Researcher: What surface does this minibinder cover on its target, a KTSC domain-containing protein from an unclassified Chryseobacterium?

The target sequence is: MTYNLKNVKDLGNIKEVKFEIETYIDDVLSETNDETYLFYYNRSNQIEKIQHKGEKENILENLLPSAVESFKNFAGKLVNDTKINANKVS

The starting binder is: MDVEELLEEFLRLLERAARNPGDADARRDAAQSAQYIAEVLKSEESFKKFIRRVLKRIRSAPGRKRRILYRILRIILFSIIIFFYNKRNQ

The two are predicted to dock like this:
Amino acid sequence: MTYNLKNVKDLGNIKEVKFEIETYIDDVLSETNDETYLFYYNRSNQIEKIQHKGEKENILENLLPSAVESFKNFAGKLVNDTKINANKVS
Amino acid sequence: MDVEELLEEFLRLLERAARNPGDADARRDAAQSAQYIAEVLKSEESFKKFIRRVLKRIRSAPGRKRRILYRILRIILFSIIIFFYNKRNQ
């Protein structure tokens, strides 16, 4: 699966992040799907919660410690770097 | 556990999450299994090969179940894609 960052919508303390996800089977593109994630930040611009849109669970609570740090780093880049809006995340 | 055992365990957890779409614990268990596999395999390429095997196993499922399994896989792999993205950009 290949994750292409398509859009980051700034809703104040929330960033709505849209990915286009390409599923390849035997090197042939089989499906393309859109998935949207909600990144919630506190007043210090530190990531507080991440949800898949339409789900209530906080993805950060589902992660092993090493993955939590990776997510925090990525979430921090979303605050500071608009070039991520066009980059592949794969 | 060897790679075959990891594959069968992961597929079982995906199946459980697919049967129980409102069960956040089932989704968390599948997500943590994928994260553990990513850590044990240590390389992004080995992990991608593992996921290609998962996708081939999902492809043979009935259409409705297949769509649900692909969706769950897209959601849980997000954290692992971010994990490898951060490692590449260290």
């Amino acid at each position: 699966m290949t994750y292409n960052l398509k859009n980051v919508k700034d809703l104040g303390n929330i960033k709505e992040v849209k990915f286009e996800i390409e599923t390849y089977i035997d090197d042939v593109l089989s499906e393309t799907n859109d998935e949207t994630y909600l990144f919630y930040y506190n007043r210090s611009n530190q990531i507080e919660k991440i949800q898949h849109k339409g789900e209530k669970e906080n993805i950060l609570e589902n992660l092993l410690p090493s993955a939590v740090e990776s997510f925090k780093n990525f979430a921090g880049k979303l605050v500071n770097d608009t070039k991520i809006n066009a980059n592949k995340v794969s | 556990m060897d790679v075959e055992e990891l594959l069968e365990e992961f597929l079982r957890l995906l199946e459980r999450a697919a049967r129980n779409p409102g069960d956040a614990d089932a989704r968390r268990d599948a997500a943590q299994s994928a994260q553990y596999i990513a850590e044990v395999l240590k390389s992004e390429e080995s992990f991608k090969k593992f996921i290609r095997r998962v996708l081939k196993r999902i492809r043979s499922a009935p259409g409705r179940k297949r769509r649900i399994l692909y969706r769950i896989l897209r959601i849980i792999l997000f954290s692992i894609i971010i994990f490898f993205y951060n490692k590449r950009n260290q």

Modeller: It covers an aromatic-rich patch where the target's strands meet its helices, along with neighbouring acidic residues and both chain ends. Every structure and outcome here is computed, and none rests on a measured affinity.

Researcher: On binder helix 2, Arg28 rests against target Asn62, Gln35 contacts Leu63 and Leu64 and hydrogen-bonds to the Asn62 and Leu64 backbone, and Glu39 bonds to Ser66. Predict the consequence of R28Q, Q35D and E39D for target engagement.

Modeller: Probably weaker engagement. Gln28 still meets target Asn62 and Asp35 meets Leu64, but the hydrogen bonds disappear. The aspartates may be too short, though no substitution is isolated.

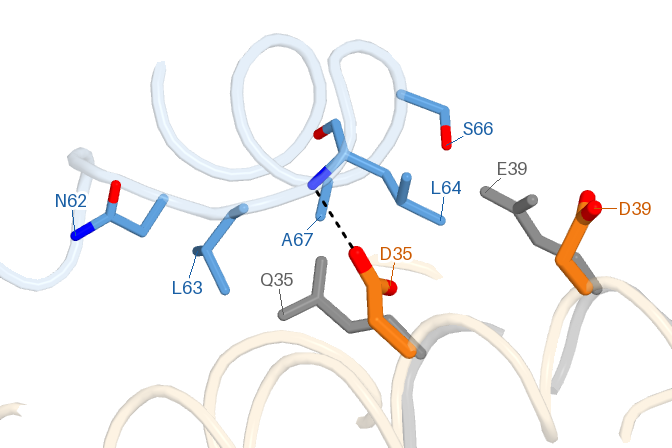
Q35D and E39D near target Asn62, Leu64 and Ser66, with old side chains gray, new ones orange and target residues blue. Only one of the repeated predictions is pictured each time, with dashes for its possible hydrogen bonds; the text follows the consensus of the predictions, so the two can differ.

Researcher: Leu55, on binder helix 3, lies against target Thr23. Does L55I make this a better binder?

Modeller: No, it's predicted to be no different. Ile55 adds target Met1 and Ile25, and binder Lys48 bonds to the target's Ser90 backbone, without evident benefit. The starting design remains the current lead.

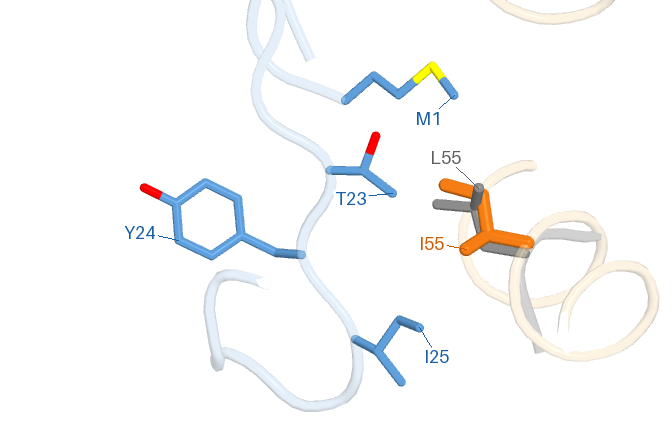
L55I beside target Met1, Thr23 and Ile25.

Researcher: Binder Arg27, on helix 2, forms salt bridges with target Glu55 and Glu57. How does R27F look for binding?

Modeller: Poor; predicted binding deteriorates. Phe27 only grazes target Glu57 and Asn62. A neutral ring presumably cannot replace a positive charge beside this acidic loop.

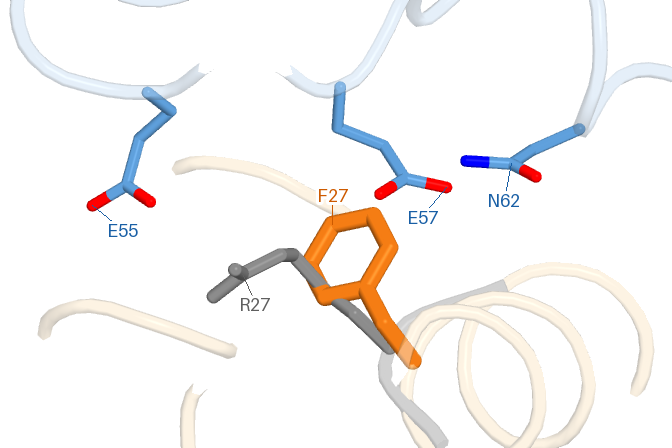
R27F near target Glu55, Glu57 and Asn62.

Researcher: Phe83, on binder helix 4, sits against target Ser70. What should F83M do to engagement?

Modeller: Probably no change. Met83 keeps that contact, although binder Asn86 stops packing there. An aromatic ring seems unnecessary.

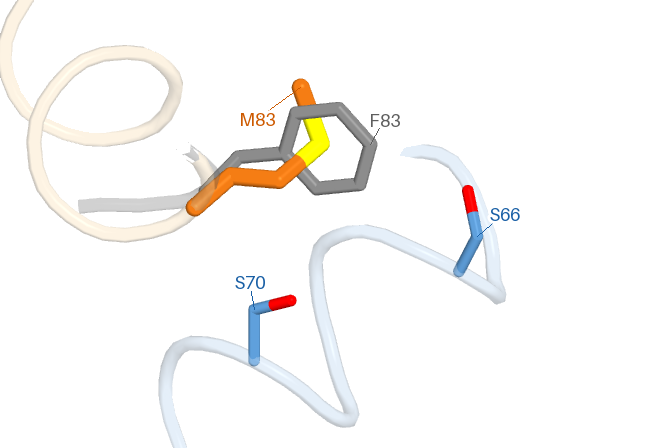
F83M beside target Ser66 and Ser70.

Researcher: Binder Leu6, on helix 1, has no lasting target contact, while Gln32, on helix 2, brushes target Asn62 and Leu64. Do L6M and Q32L make a better binder?

Modeller: Yes, they are predicted to, and this variant becomes the current lead. Leu32 settles against target Leu63 and Leu64, while Met6 stays off the interface. Nonpolar packing among leucines is a plausible cause, but the substitutions come together.

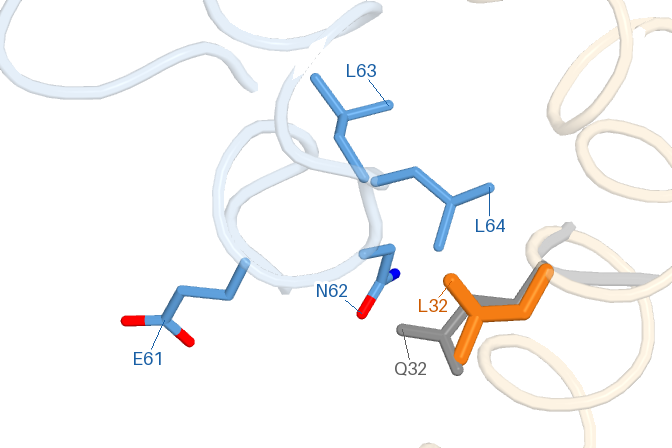
Q32L beside target Asn62, Leu63 and Leu64.

Researcher: Binder Tyr85, on helix 4, leans on target Phe74. How does Y85F look?

Modeller: Poor; modelled binding weakens. Phe85 still meets target Phe74, while binder Arg74 loses its packing against target Glu35. The local contacts don't explain the decline.

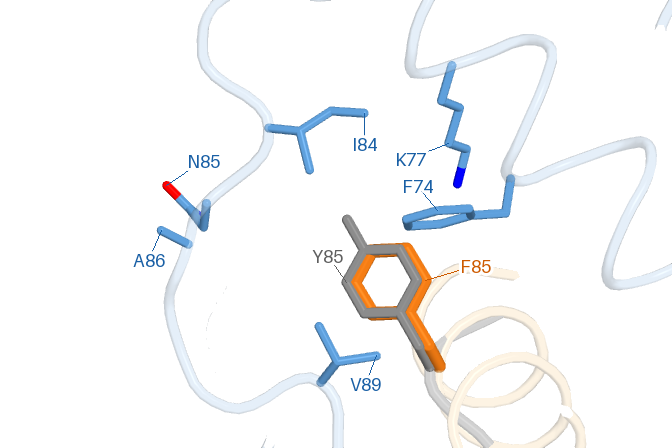
Y85F among target Phe74, Lys77, Ile84 and Val89.

Researcher: Binder Arg88, late in helix 4, only skims target Lys88. Predict the consequence of R88W.

Modeller: Probably weaker engagement. Trp88 finds no stable partner. Binder Phe83 gains target Ala67, but binder Ile82 loses target Ser70, so the bulky ring may shift the helix while contributing little itself.

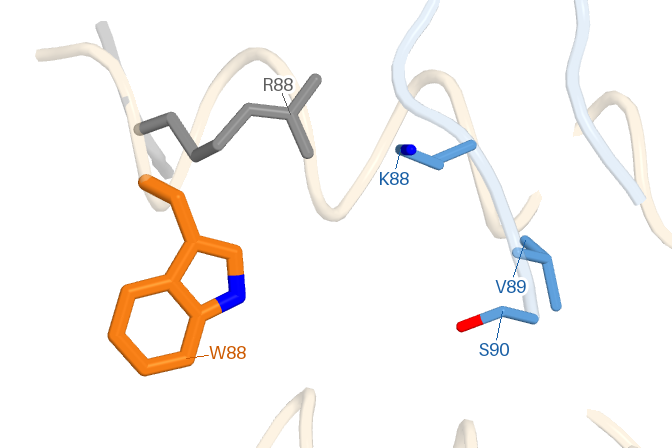
R88W near target Lys88, Val89 and Ser90.

Researcher: Binder Lys56, on helix 3, makes a salt bridge with target Asp26. Does K56L improve the binder?

Modeller: No, expected binding is about the same. Leu56 hardly reaches target Ile25 and Asp26, and binder Arg74 stops packing against target Glu35. The bridge looks dispensable, perhaps because binder Arg59 also pairs with Asp26.

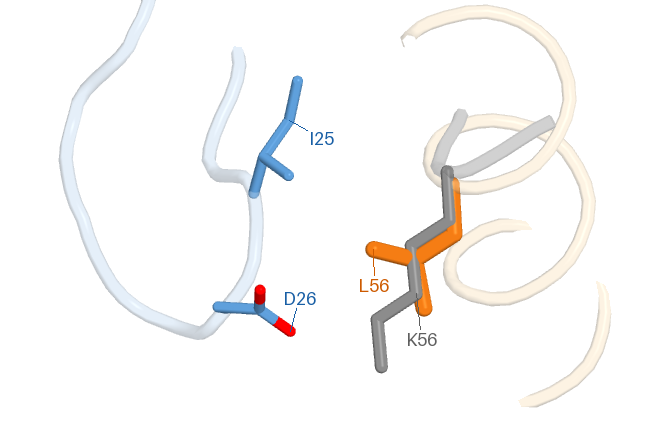
K56L beside target Ile25 and Asp26.

Researcher: That Arg59 also touches target Ile25, while binder Phe78, on helix 4, nestles among target Tyr3, Phe19, Tyr37, Phe39 and Phe71. How do R59N and F78E look?

Modeller: Very poor; predicted binding deteriorates sharply. The binder cannot be placed reliably, so its new contacts are unknown. Putting a charge into an aromatic pocket is the likely problem, though losing the arginine may contribute.

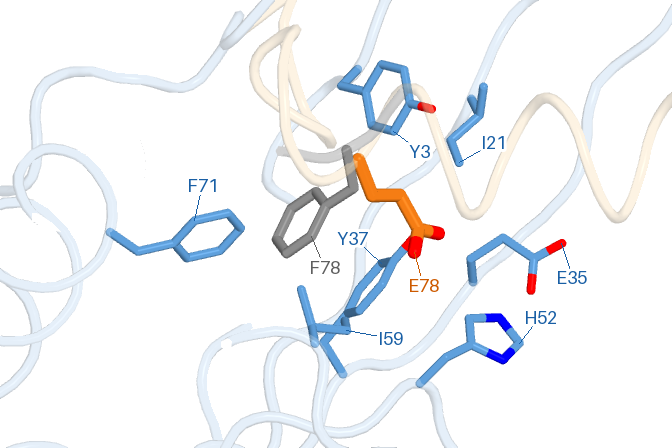
F78E, with the variant laid onto the earlier design's pose, near target Tyr3, Tyr37 and Phe71.

Researcher: Binder Asn86, on helix 4, touches target Ser70 and hydrogen-bonds to its backbone and to Asn73. Predict the consequence of N86D.

Modeller: Probably stronger engagement, and the current lead takes this substitution. Asp86 bonds to and packs against target Ser70 and Asn73, while binder Ala24 gains target Glu57. A carboxylate may accept stronger hydrogen bonds here, possibly helped by nearby target Lys77.

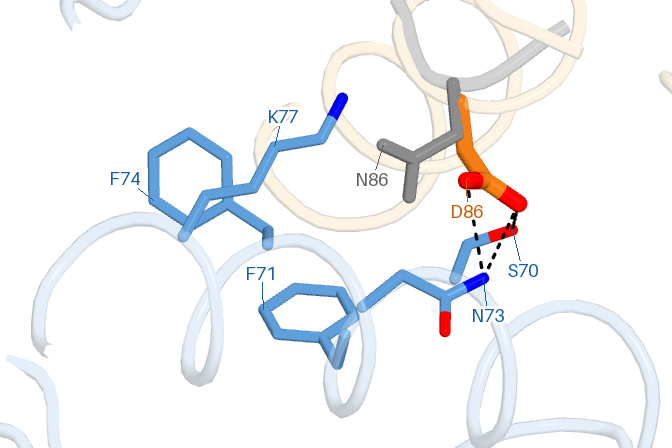
N86D among target Ser70, Asn73 and Lys77.

Researcher: With Asp86 bonded to target Ser70 and Asn73, does D86L make a better binder?

Modeller: No, a far worse one in the prediction. Leu86 touches target Ser70, Asn73, Phe74 and Lys77, but the hydrogen bonds vanish, and binder Ala24, Ile82 and Phe83 lose contacts. Broader packing apparently cannot replace polar bonding here.

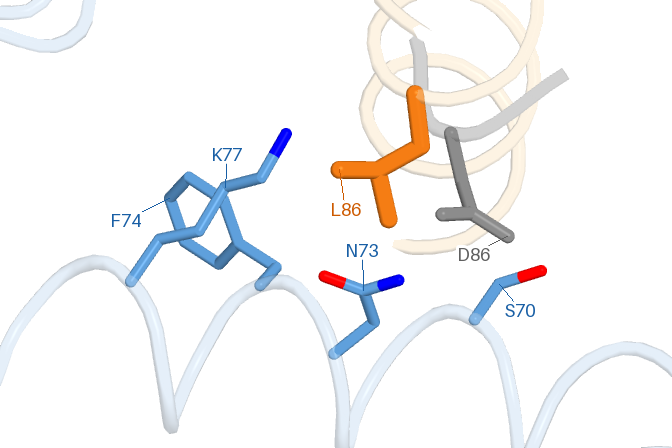
D86L among target Ser70, Asn73, Phe74 and Lys77.

Researcher: Binder Ala24, on helix 2, rests on target Glu57. How does A24Q look?

Modeller: Unremarkable, with predicted binding essentially unchanged. Gln24 merely brushes target Glu57, and binder Arg27 loses its bridge to that residue, perhaps tolerably because the one to Glu55 remains. The current lead keeps alanine.

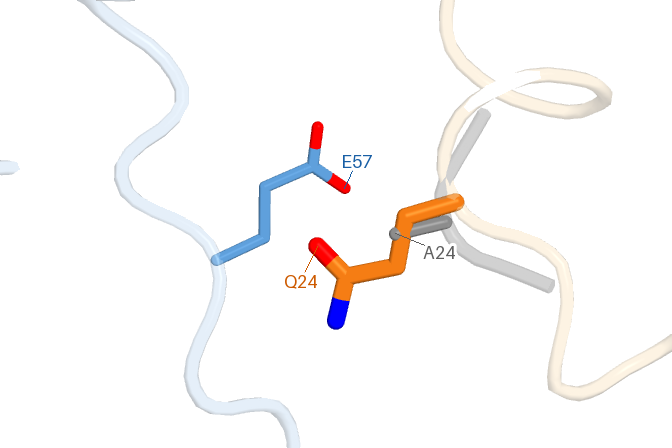
A24Q beside target Glu57.

Researcher: Binder Leu73, on helix 4, covers target Met1. What should L73D do to engagement?

Modeller: Probably weaken it greatly. Asp73 only grazes target Tyr3. Binder Arg74 also loses target Met1, Leu55 loses Thr23, and Ala24 loses Glu57. A charge in this nonpolar spot probably unsettles the wider interface.

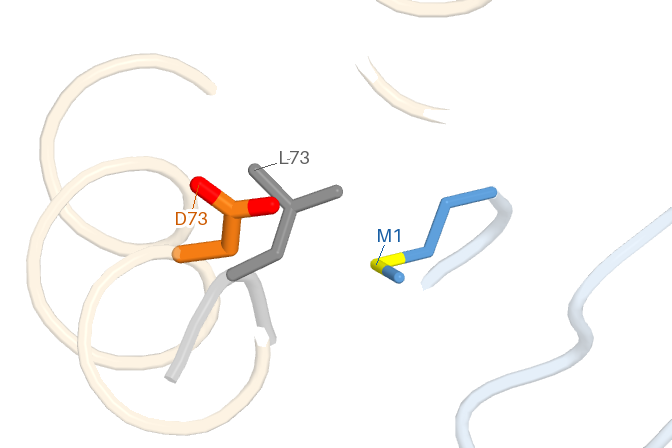
L73D beside target Met1.

Researcher: Binder Glu39 bonds to target Ser66, Lys48 on helix 3 contacts target Val89 and Ser90, and Leu77 on helix 4 skims target Met1, Tyr3 and Val89. Do E39I, K48F and L77F improve the binder?

Modeller: No, they are predicted to make it worse. Ile39 just brushes target Leu64, Phe48 keeps only Val89, and Phe77 scarcely meets Met1 and Tyr3. Trading a hydrogen bond for little new packing may explain it, though the effects can't be separated.

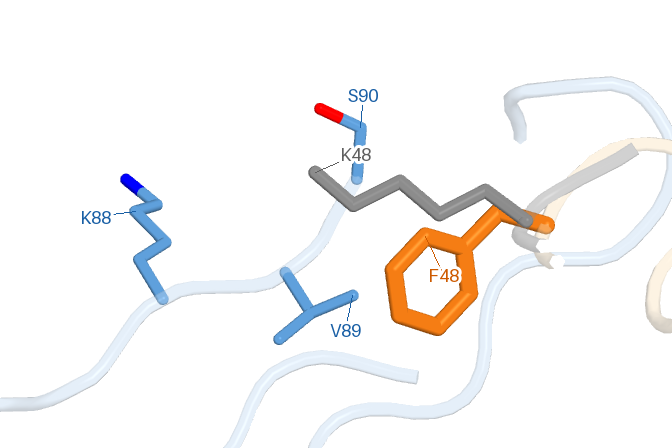
K48F near target Lys88, Val89 and Ser90.

Researcher: Binder Ser79, on helix 4, touches target Phe71. How does S79I look?

Modeller: Promising: predicted binding improves, making this the current lead. Ile79 reaches target Ile59 and Leu63 as well as Phe71. It likely fills hydrophobic space that the small, polar serine leaves open.

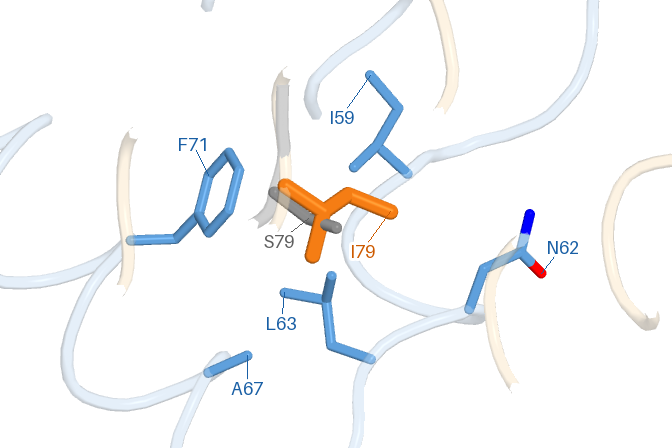
S79I among target Ile59, Leu63 and Phe71.

Researcher: Binder Ile51, on helix 3, has no regular target partner. On helix 4, Ile75 meets target His52 and Phe83 now meets target Ser66. Predict the consequence of I51E, I75L and F83M.

Modeller: Probably stronger engagement, and all three join the current lead. Binder Glu51 and Lys48 hydrogen-bond to the target's Met1 backbone, and binder Leu77 closes onto Met1 and Tyr3. Leu75 keeps target His52, Met83 moves to Ala67, and binder Arg27 loses its Glu55 bridge. Securing the target's N-terminus may be what helps, since F83M alone is neutral in the starting design, but the credit is uncertain.

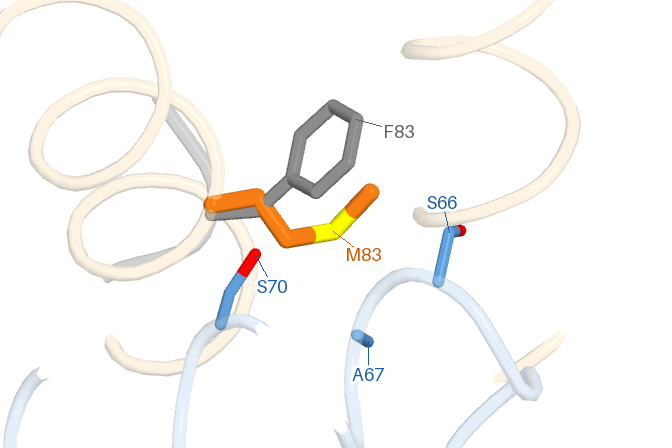
F83M near target Ser66, Ala67 and Ser70.

Researcher: Binder Tyr85 now contacts target Phe74 and Val89. Does Y85L make a better binder?

Modeller: No, it's computed to be about the same, so tyrosine stays. Leu85 keeps target Phe74 and loses Val89. Leucine also lacks a hydroxyl, so losing that group seems insufficient to explain Y85F.

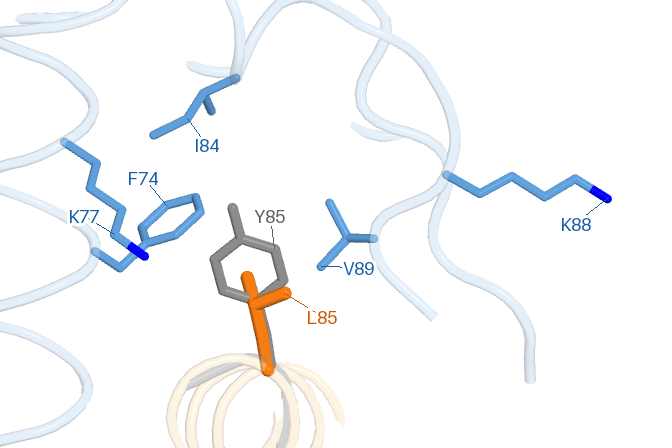
Y85L near target Phe74, Ile84 and Val89.

Researcher: Binder Phe10, Ala24 and Lys49, on helices 1, 2 and 3, have no persistent target contact in the current lead. How do F10Q, A24K and K49E look?

Modeller: Very poor; predicted binding falls steeply. None of the new residues engages the target. Binder Gln35 and Arg74 gain packing, but Arg28, Gln35 and Lys48 lose hydrogen bonds to the target backbone. The cause may be indirect, perhaps disturbed packing within the binder, and no single substitution can be blamed.

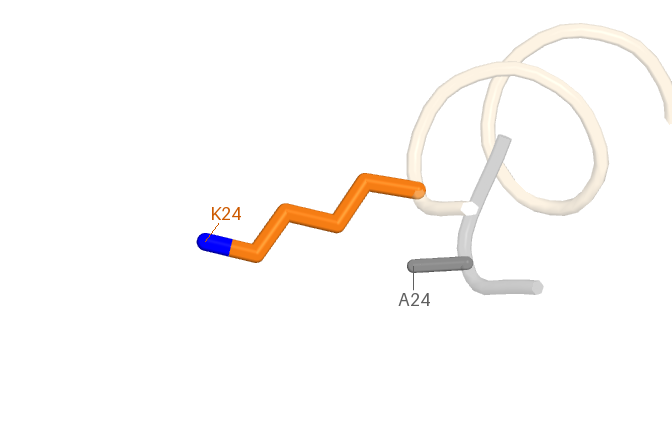
A24K, with the old binder laid onto the new pose and no target residue close enough to draw.

Researcher: Which design is best overall, and what does this target want?

Modeller: The best carries L6M, Q32L, I51E, I75L, S79I, F83M and N86D. Its interface is confidently modelled, and its predicted binding is far better than the starting design's.

Its sequence is: MDVEEMLEEFLRLLERAARNPGDADARRDAALSAQYIAEVLKSEESFKKFERRVLKRIRSAPGRKRRILYRILRLILFIIIIMFYDKRNQ

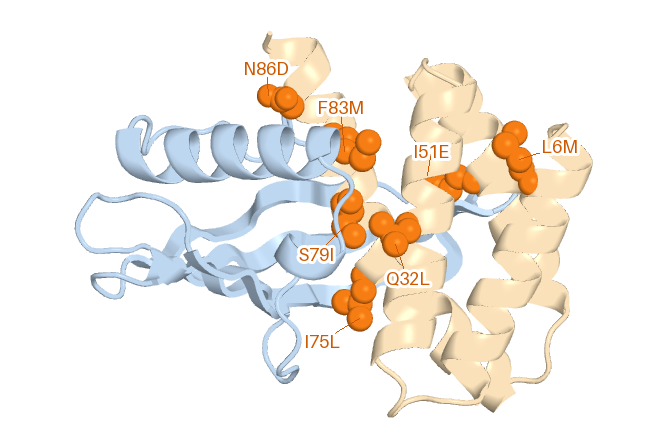
The final complex, with the target pale blue, the binder pale orange and side chains that differ from the start as orange spheres.

Modeller: The predictions favor a hydrophobic face on binder helix 4: Phe78 in the aromatic pocket, Leu73 on target Met1, Ile79 against target Ile59, Leu63 and Phe71, and Ile82 against target Phe71 and Phe74. Binder Leu32 extends that surface to target Leu64.

Around it, they favor matched polar groups: binder Asp86 at target Ser70 and Asn73, Arg27 by the acidic loop, and side chains at binder positions 35 and 39 long enough to hydrogen-bond. Binder Lys48 and Glu51 hold the target's N-terminus, while Arg74, never substituted, bridges target Glu31 and Glu35. Binder positions 55, 56 and 83 tolerate the nonpolar replacements tried.

They disfavor acids on the hydrophobic face and nonpolar residues at binder positions 27 and 86. Substitutions away from the interface can also be costly, and extra contacts alone do not ensure better predicted binding.